Designing a minibinder against a T9SS C-terminal target domain-containing protein

This site poses a mixed chemical problem: an exposed strand edge offers backbone hydrogen bonds amid nonpolar, polar and charged side chains. Any polar group that a binder covers must give up water and may need a new partner. The target is a T9SS C-terminal target domain-containing protein from a Flavobacteriia bacterium, and the binder has 74 residues. All structures and changes in binding here are computed, not measured.

Target sequence: MRNSLFLLFFLLFGAVSANAQGNLQFNNAILVSSTLQTVPAGKVWKIESYAPTSVYGVHGGNPATHNIVINGDVKIVGMNAGLNYNYNSGSHSAVLHSFPIWLPAGSTVIVGAGISSLSVLEFNIVP

Starting binder: ELKLTPEQIAFLKALARLDDDDSINIAVLQIDGNEYVIVIDRREKRVYFYDAKTGELVEEMSIEEFLELLDRLQ

Modelled complex:
């Protein structure tokens, strides 16, 4: 009987400690495009991916970059493959930022050059 | 030194606690008028702070140290 009471107290203290962690709860799927968006208060946005405006169409020049504008600053997240007369000597496309990209409340986001839309998941932060 | 809002602290804690041991999660947020890219690498168990304008690594710590820091700033 006494040992069971100590185990109960120990389990209760353990449970209280575990409850201090926060969690993300899915709320909505959002498409961000040519209208500037602000992450709402109490929300978190996860940028999953993007759709480029063009898959082909750059020849003999610098590759078209794929850009997201976050908090007013351009982030390069991809590019088309560059095609020119010296293709084998050119650089390959590189993603400068990896997905997923998470944004806290108050962040602003809009598509930049080369991107038609962003696929975004919205979460609540729950206690 | 870091002046995080309670909402930013909750946000970062939620990311650090995501239940995927192989995940890399990237957060972009403004702290005291400066923008940072924070990479939470659960495979390496490290957190990296990059200045978003220069790309310079500003700070690096373990996920455990990161959570302790967030608790201290709370």
């Amino acid at each position: 009987m006494r040992n069971s009471l100590f185990l109960l107290f120990f389990l209760l203290f353990g449970a209280v400690s575990a409850n201090a962690q926060g969690n993300l709860q899915f709320n909505n799927a959002i498409l961000v495009s040519s209208t500037l968006q602000t992450v709402p208060a109490g929300k978190v946005w996860k940028i999953e991916s993007y759709a480029p405006t063009s898959v082909y169409g750059v020849h003999g020049g610098n590759p078209a970059t794929h850009n997201i504008v976050i908090n007013g600053d351009v982030k390069i997240v991809g590019m088309n493959a560059g095609l020119n007369y010296n293709y084998n000597s050119g650089s390959h496309s590189a993603v400068l930022h990896s997905f997923p990209i998470w944004l806290p409340a108050g962040s602003t986001v809009i598509v930049g050059a080369g991107i038609s839309s962003l696929s975004v998941l919205e979460f609540n932060i729950v206690p | 030194e870091l002046k995080l809002t309670p909402e930013q602290i909750a946000f970062l804690k939620a990311l650090a606690r995501l239940d995927d041991d192989d995940s890399i999660n990237i957060a972009v947020l403004q702290i005291d008028g400066n923008e940072y890219v924070i990479v939470i690498d659960r495979r390496e168990k490290r957190v990296y702070f990059y200045d978003a304008k220069t790309g310079e690594l500003v700070e690096e710590m373990s996920i455990e140290e990161f959570l302790e820091l967030l608790d201290r700033l709370q």

Target residues are always marked as such; all others belong to the binder. Each variant is made from and compared with the current lead, initially the starting binder.

In the first helix, R17 grazes target Q21 and G22. In the first strand, N25 hydrogen-bonds to and rests against target W102, A27 brushes it, and I26 pairs with its backbone while contacting target S98. Does predicted binding rise after R17Y, N25H, I26L and A27Y together?

Result: No, it falls sharply, and the binder cannot be placed reliably. Added bulk may crowd the strand pairing, but no single edit can be blamed.

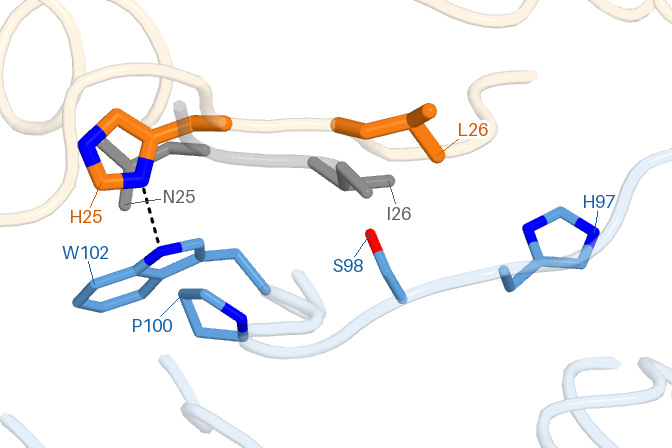
I26L and N25H near target H97, S98, P100 and W102, with old side chains gray, new ones orange and target residues blue. In every panel, a dashed line is a polar contact in that particular model; a bond that most other predictions lack is treated as absent in the text.

V28, in the first strand, lies against target I70 and L103 and pairs with the backbone of target W102. Does V28S make the binder stick better?

Result: No, it makes predicted binding worse. Serine only skims these residues, and the backbone bond is lost. A nonpolar side chain probably helps seat the strand.

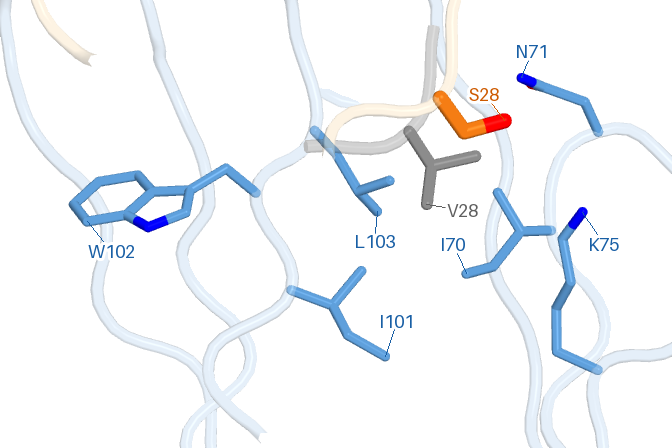
V28S beside target I70, W102 and L103.

E35, in the second strand, hydrogen-bonds to target N71 and forms a salt bridge with target K75, close to the like charge of target D73. Is the binder improved by E35L?

Result: It appears not; modelled binding worsens greatly, with no dependable bound structure. Losing both polar interactions likely outweighs any relief from repulsion.

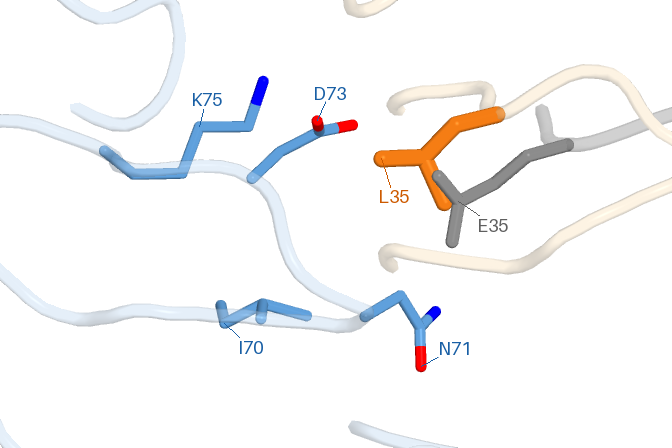
E35L beside target N71, D73 and K75.

L15, in the first helix, leans on target W102. Does predicted binding rise after L15V?

Result: Yes, it rises, and this variant becomes the current lead. Valine touches the same tryptophan. Its smaller size may ease the fit, though the contacts do not explain the gain.

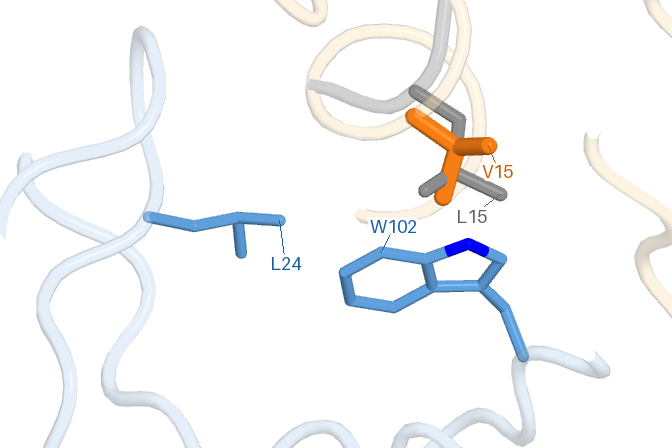
L15V with target L24 and W102.

L69, in the second helix, makes no lasting contact with the target. Would you expect L69M to tighten binding?

Result: No, predicted binding stays roughly where it was, and leucine is kept. Methionine also makes no lasting contact, which probably explains the tie.

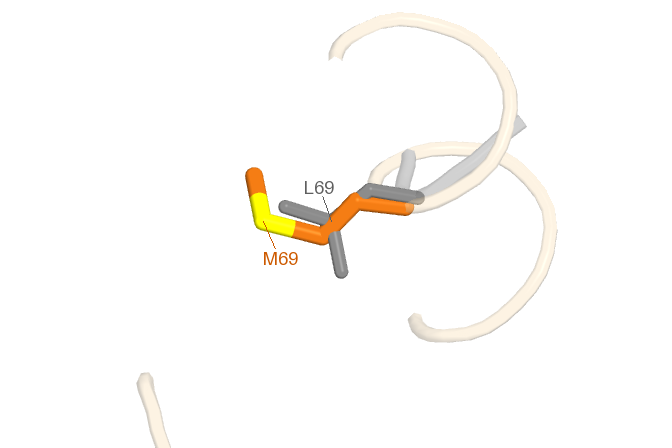
L69M, with no target residue near enough to show.

N25, in the first strand, rests against target W102 and hydrogen-bonds to it. Is the binder improved by N25H alone?

Result: It appears so; computed binding strengthens, and H25 joins the current lead. Histidine keeps both interactions and also reaches target P100. The binder shifts, bringing L18 against target L24 and D22 against target P100. The ring plausibly adds packing surface while preserving a hydrogen bond. An edit from a losing combination can thus help in another setting.

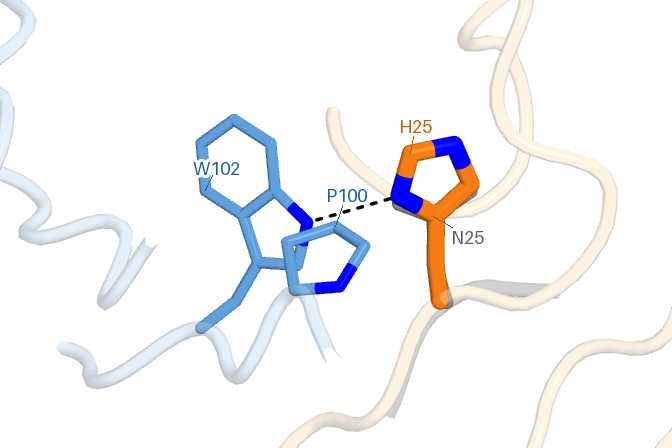
N25H with target P100 and W102.

Q30, in the first strand, now only grazes target N71. Does predicted binding rise after Q30S?

Result: No, it falls. Serine grazes the same residue, so the contacts leave this loss unexplained.

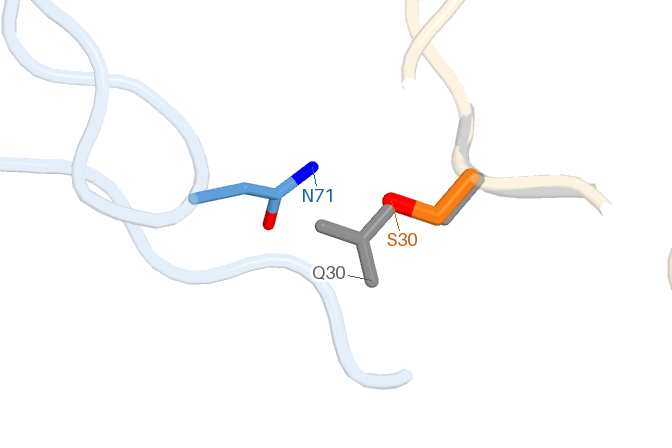
Q30S near target N71.

I26, in the first strand, contacts target S98 and I101 and makes backbone hydrogen bonds with target P100 and W102. Does I26T make the binder stick better?

Result: No, predicted binding hardly moves, and the edit is set aside. Threonine keeps the strand pairing and the contact with target I101, and hydrogen-bonds to the backbone of target S98, while V37 meets target H97. These gains may just offset the cost of burying a hydroxyl.

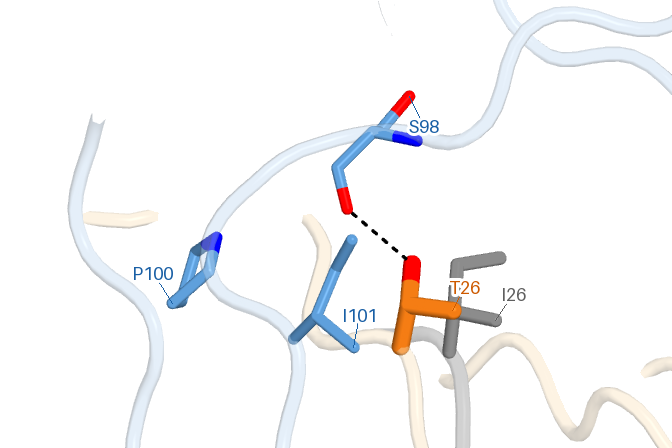
I26T among target S98, P100 and I101.

Loop residue D22 forms a salt bridge with target K46 and touches target P100. Along the first strand, I26 contacts target S98 and I101, V28 contacts target I70 and L103, and Q30 brushes target N71. Is the binder improved by D22N, I26T, V28I and Q30P together?

Result: It appears so; predicted binding improves, and all four edits enter the current lead. N22 loses the salt bridge but stays against target P100. T26 bonds to the backbone of target S98, V37 again meets target H97, and P30 remains a glancing contact. I28 keeps its backbone bond and lies against target I70, K75 and I101. Its extra carbon may fill the space better, but the credit cannot be assigned to one edit.

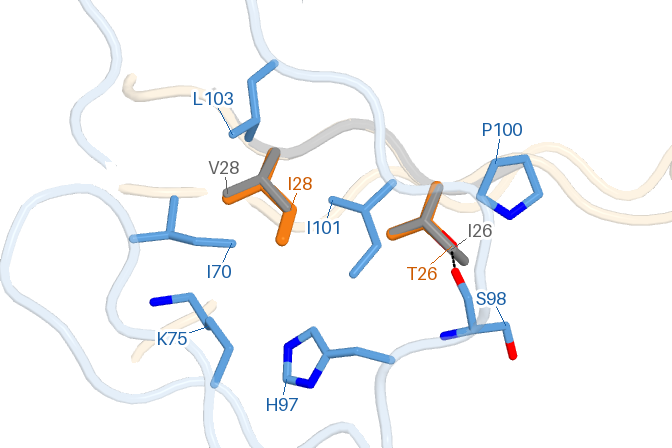
V28I and I26T with target I70, K75, S98 and I101.

I24, in the first strand, skims target S98, F99 and P100. Does predicted binding rise after I24R?

Result: No, it stays about flat, and isoleucine remains. Arginine only brushes target F99 and P100, apparently finding no partner for its charge.

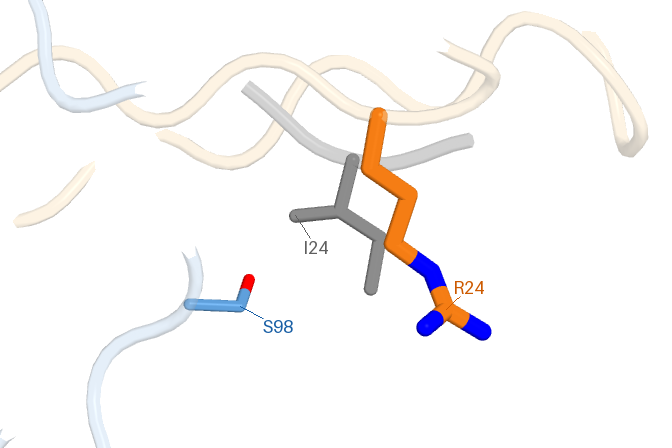
I24R near target S98.

V15 touches target W102, and I28 sits against target I70, K75 and I101. E35 bonds to target N71 and K75, and loop residue A52 grazes that lysine. Do V15F, I28E, E35Q and A52M together make the binder stick better?

Result: No, they make predicted binding much worse, and no trustworthy arrangement emerges. A charge in nonpolar surroundings, a lost salt bridge and crowding are all possible causes that this variant cannot separate.

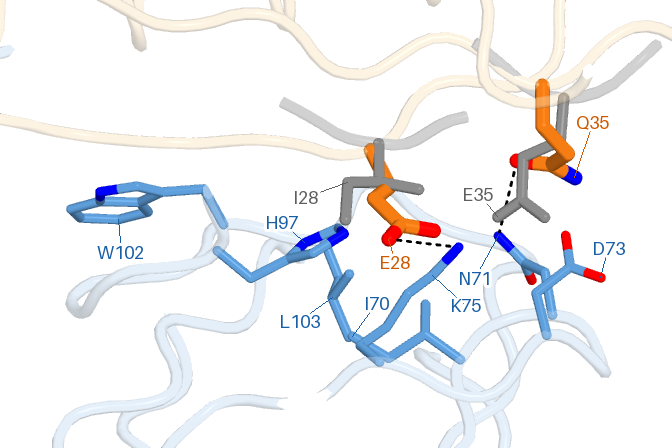
I28E and E35Q near target I70, N71, D73 and K75.

N22 touches target P100, while H25 covers target P100 and W102 and hydrogen-bonds to the latter. T26 bonds to the backbone of target S98, and I28 contacts target I70, K75 and I101. Is the binder improved by N22D, H25A, T26V and I28V together?

Result: It appears not; modelled binding worsens greatly. D22 regains the salt bridge with target K46, and the strand pairing survives. However, A25 scarcely reaches its neighbors, V26 loses the bond to target S98, and V28 loses target K75 and I101. Together, these changes suggest that backbone pairing needs support from side chains.

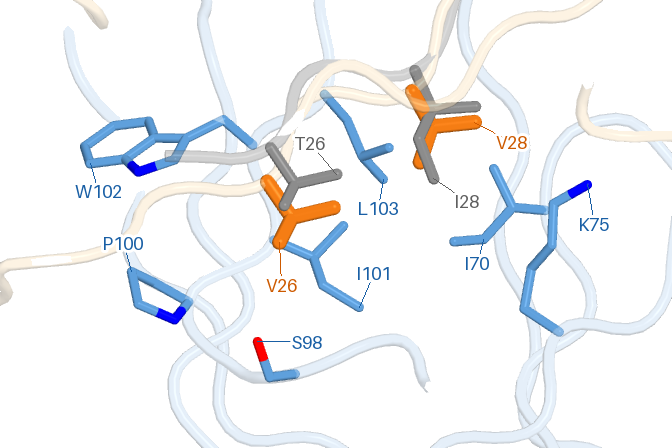
I28V and T26V with target I70, K75, S98 and I101.

R17, in the first helix, now lightly touches target N23. Does predicted binding rise after R17E?

Result: No, it stays about level, and arginine is kept. Glutamate merely grazes target A20 and G22, so charge seems to matter little here.

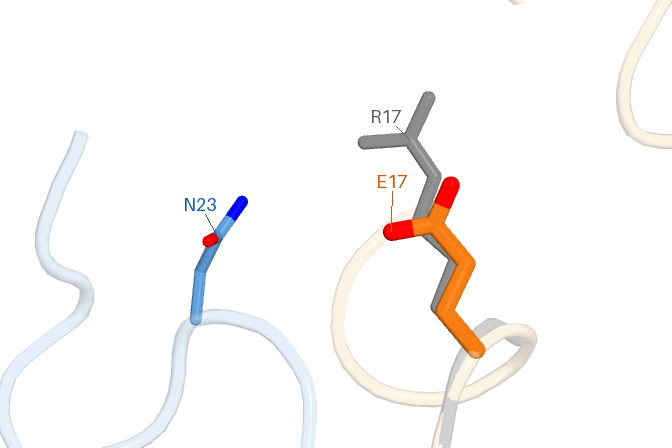
R17E near target N23.

N22 rests on target P100 from its loop. Would you expect N22Y to tighten binding?

Result: No, predicted binding stays roughly where it was, and the current lead stands. Tyrosine lies against both target K46 and P100, but the added contact may be too exposed to matter.

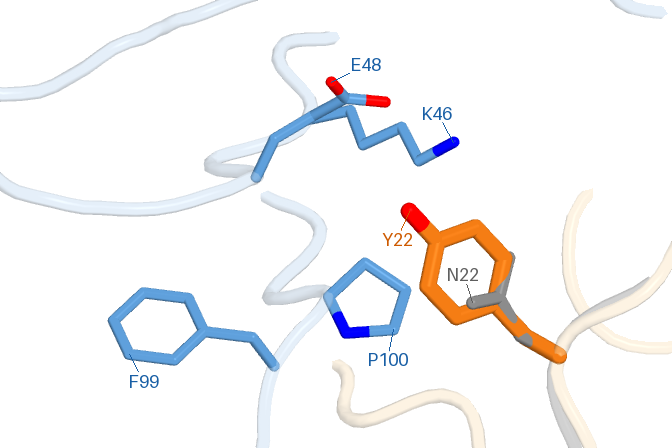
N22Y with target K46, E48, F99 and P100.

F11, in the first helix, nestles among target V44, W102, L103 and P104. Is the binder improved by F11T?

Result: It appears not; computed binding worsens. Threonine keeps only target V44 and P104, although Q8 now also meets that proline. The aromatic ring probably spans a patch too wide for threonine.

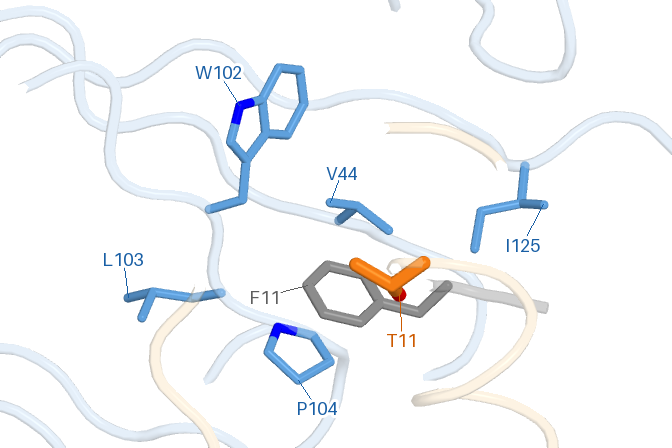
F11T among target V44, W102, L103 and P104.

E35 still hydrogen-bonds to target N71 and pairs with the charge of target K75, near target D73. Does predicted binding rise after E35W?

Result: No, it falls steeply. Tryptophan leans on target N71 but makes neither polar interaction, and I28 loses contact with target K75. As with leucine, nonpolar bulk seems a poor substitute for the carboxylate.

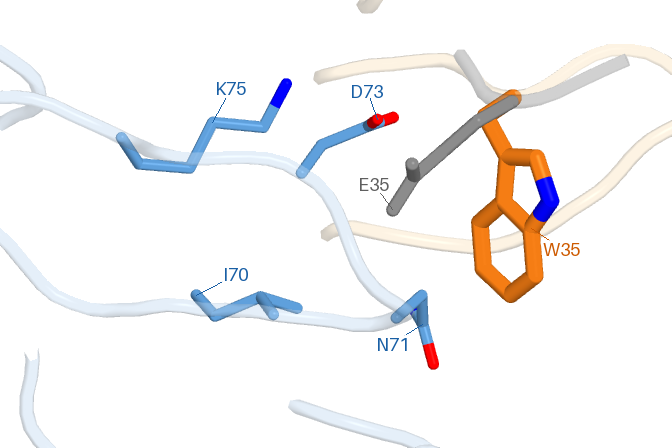
E35W beside target N71, D73 and K75.

The best design overall carries L15V, D22N, N25H, I26T, V28I and Q30P, and is predicted to bind far better than the starting binder.

Final binder: ELKLTPEQIAFLKAVARLDDDNSIHTAILPIDGNEYVIVIDRREKRVYFYDAKTGELVEEMSIEEFLELLDRLQ

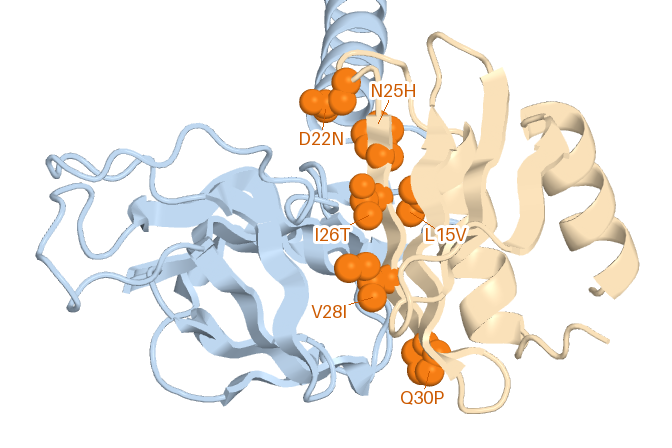
The whole final complex, with the target pale blue, the binder pale orange and side chains that differ from the start as orange spheres.

The predictions favor a binder strand that pairs with the backbone of target P100 and W102 through positions 26 and 28. Around target W102, they favor a broad aromatic side chain at 11, compact valine over leucine at 15, and histidine at 25 for both packing and hydrogen bonding. Position 28 suits a branched nonpolar residue against target I70, while 26 accepts isoleucine or threonine. At 35, they favor glutamate reaching target N71 and K75, despite the nearby negative charge.

The single edits tried at 17, 22, 24 and 69 make little predicted difference. The predictions argue against serine at 28 or 30, a small polar residue at 11, stripping several side-chain contacts from the paired strand at once, and replacing E35 with a nonpolar residue.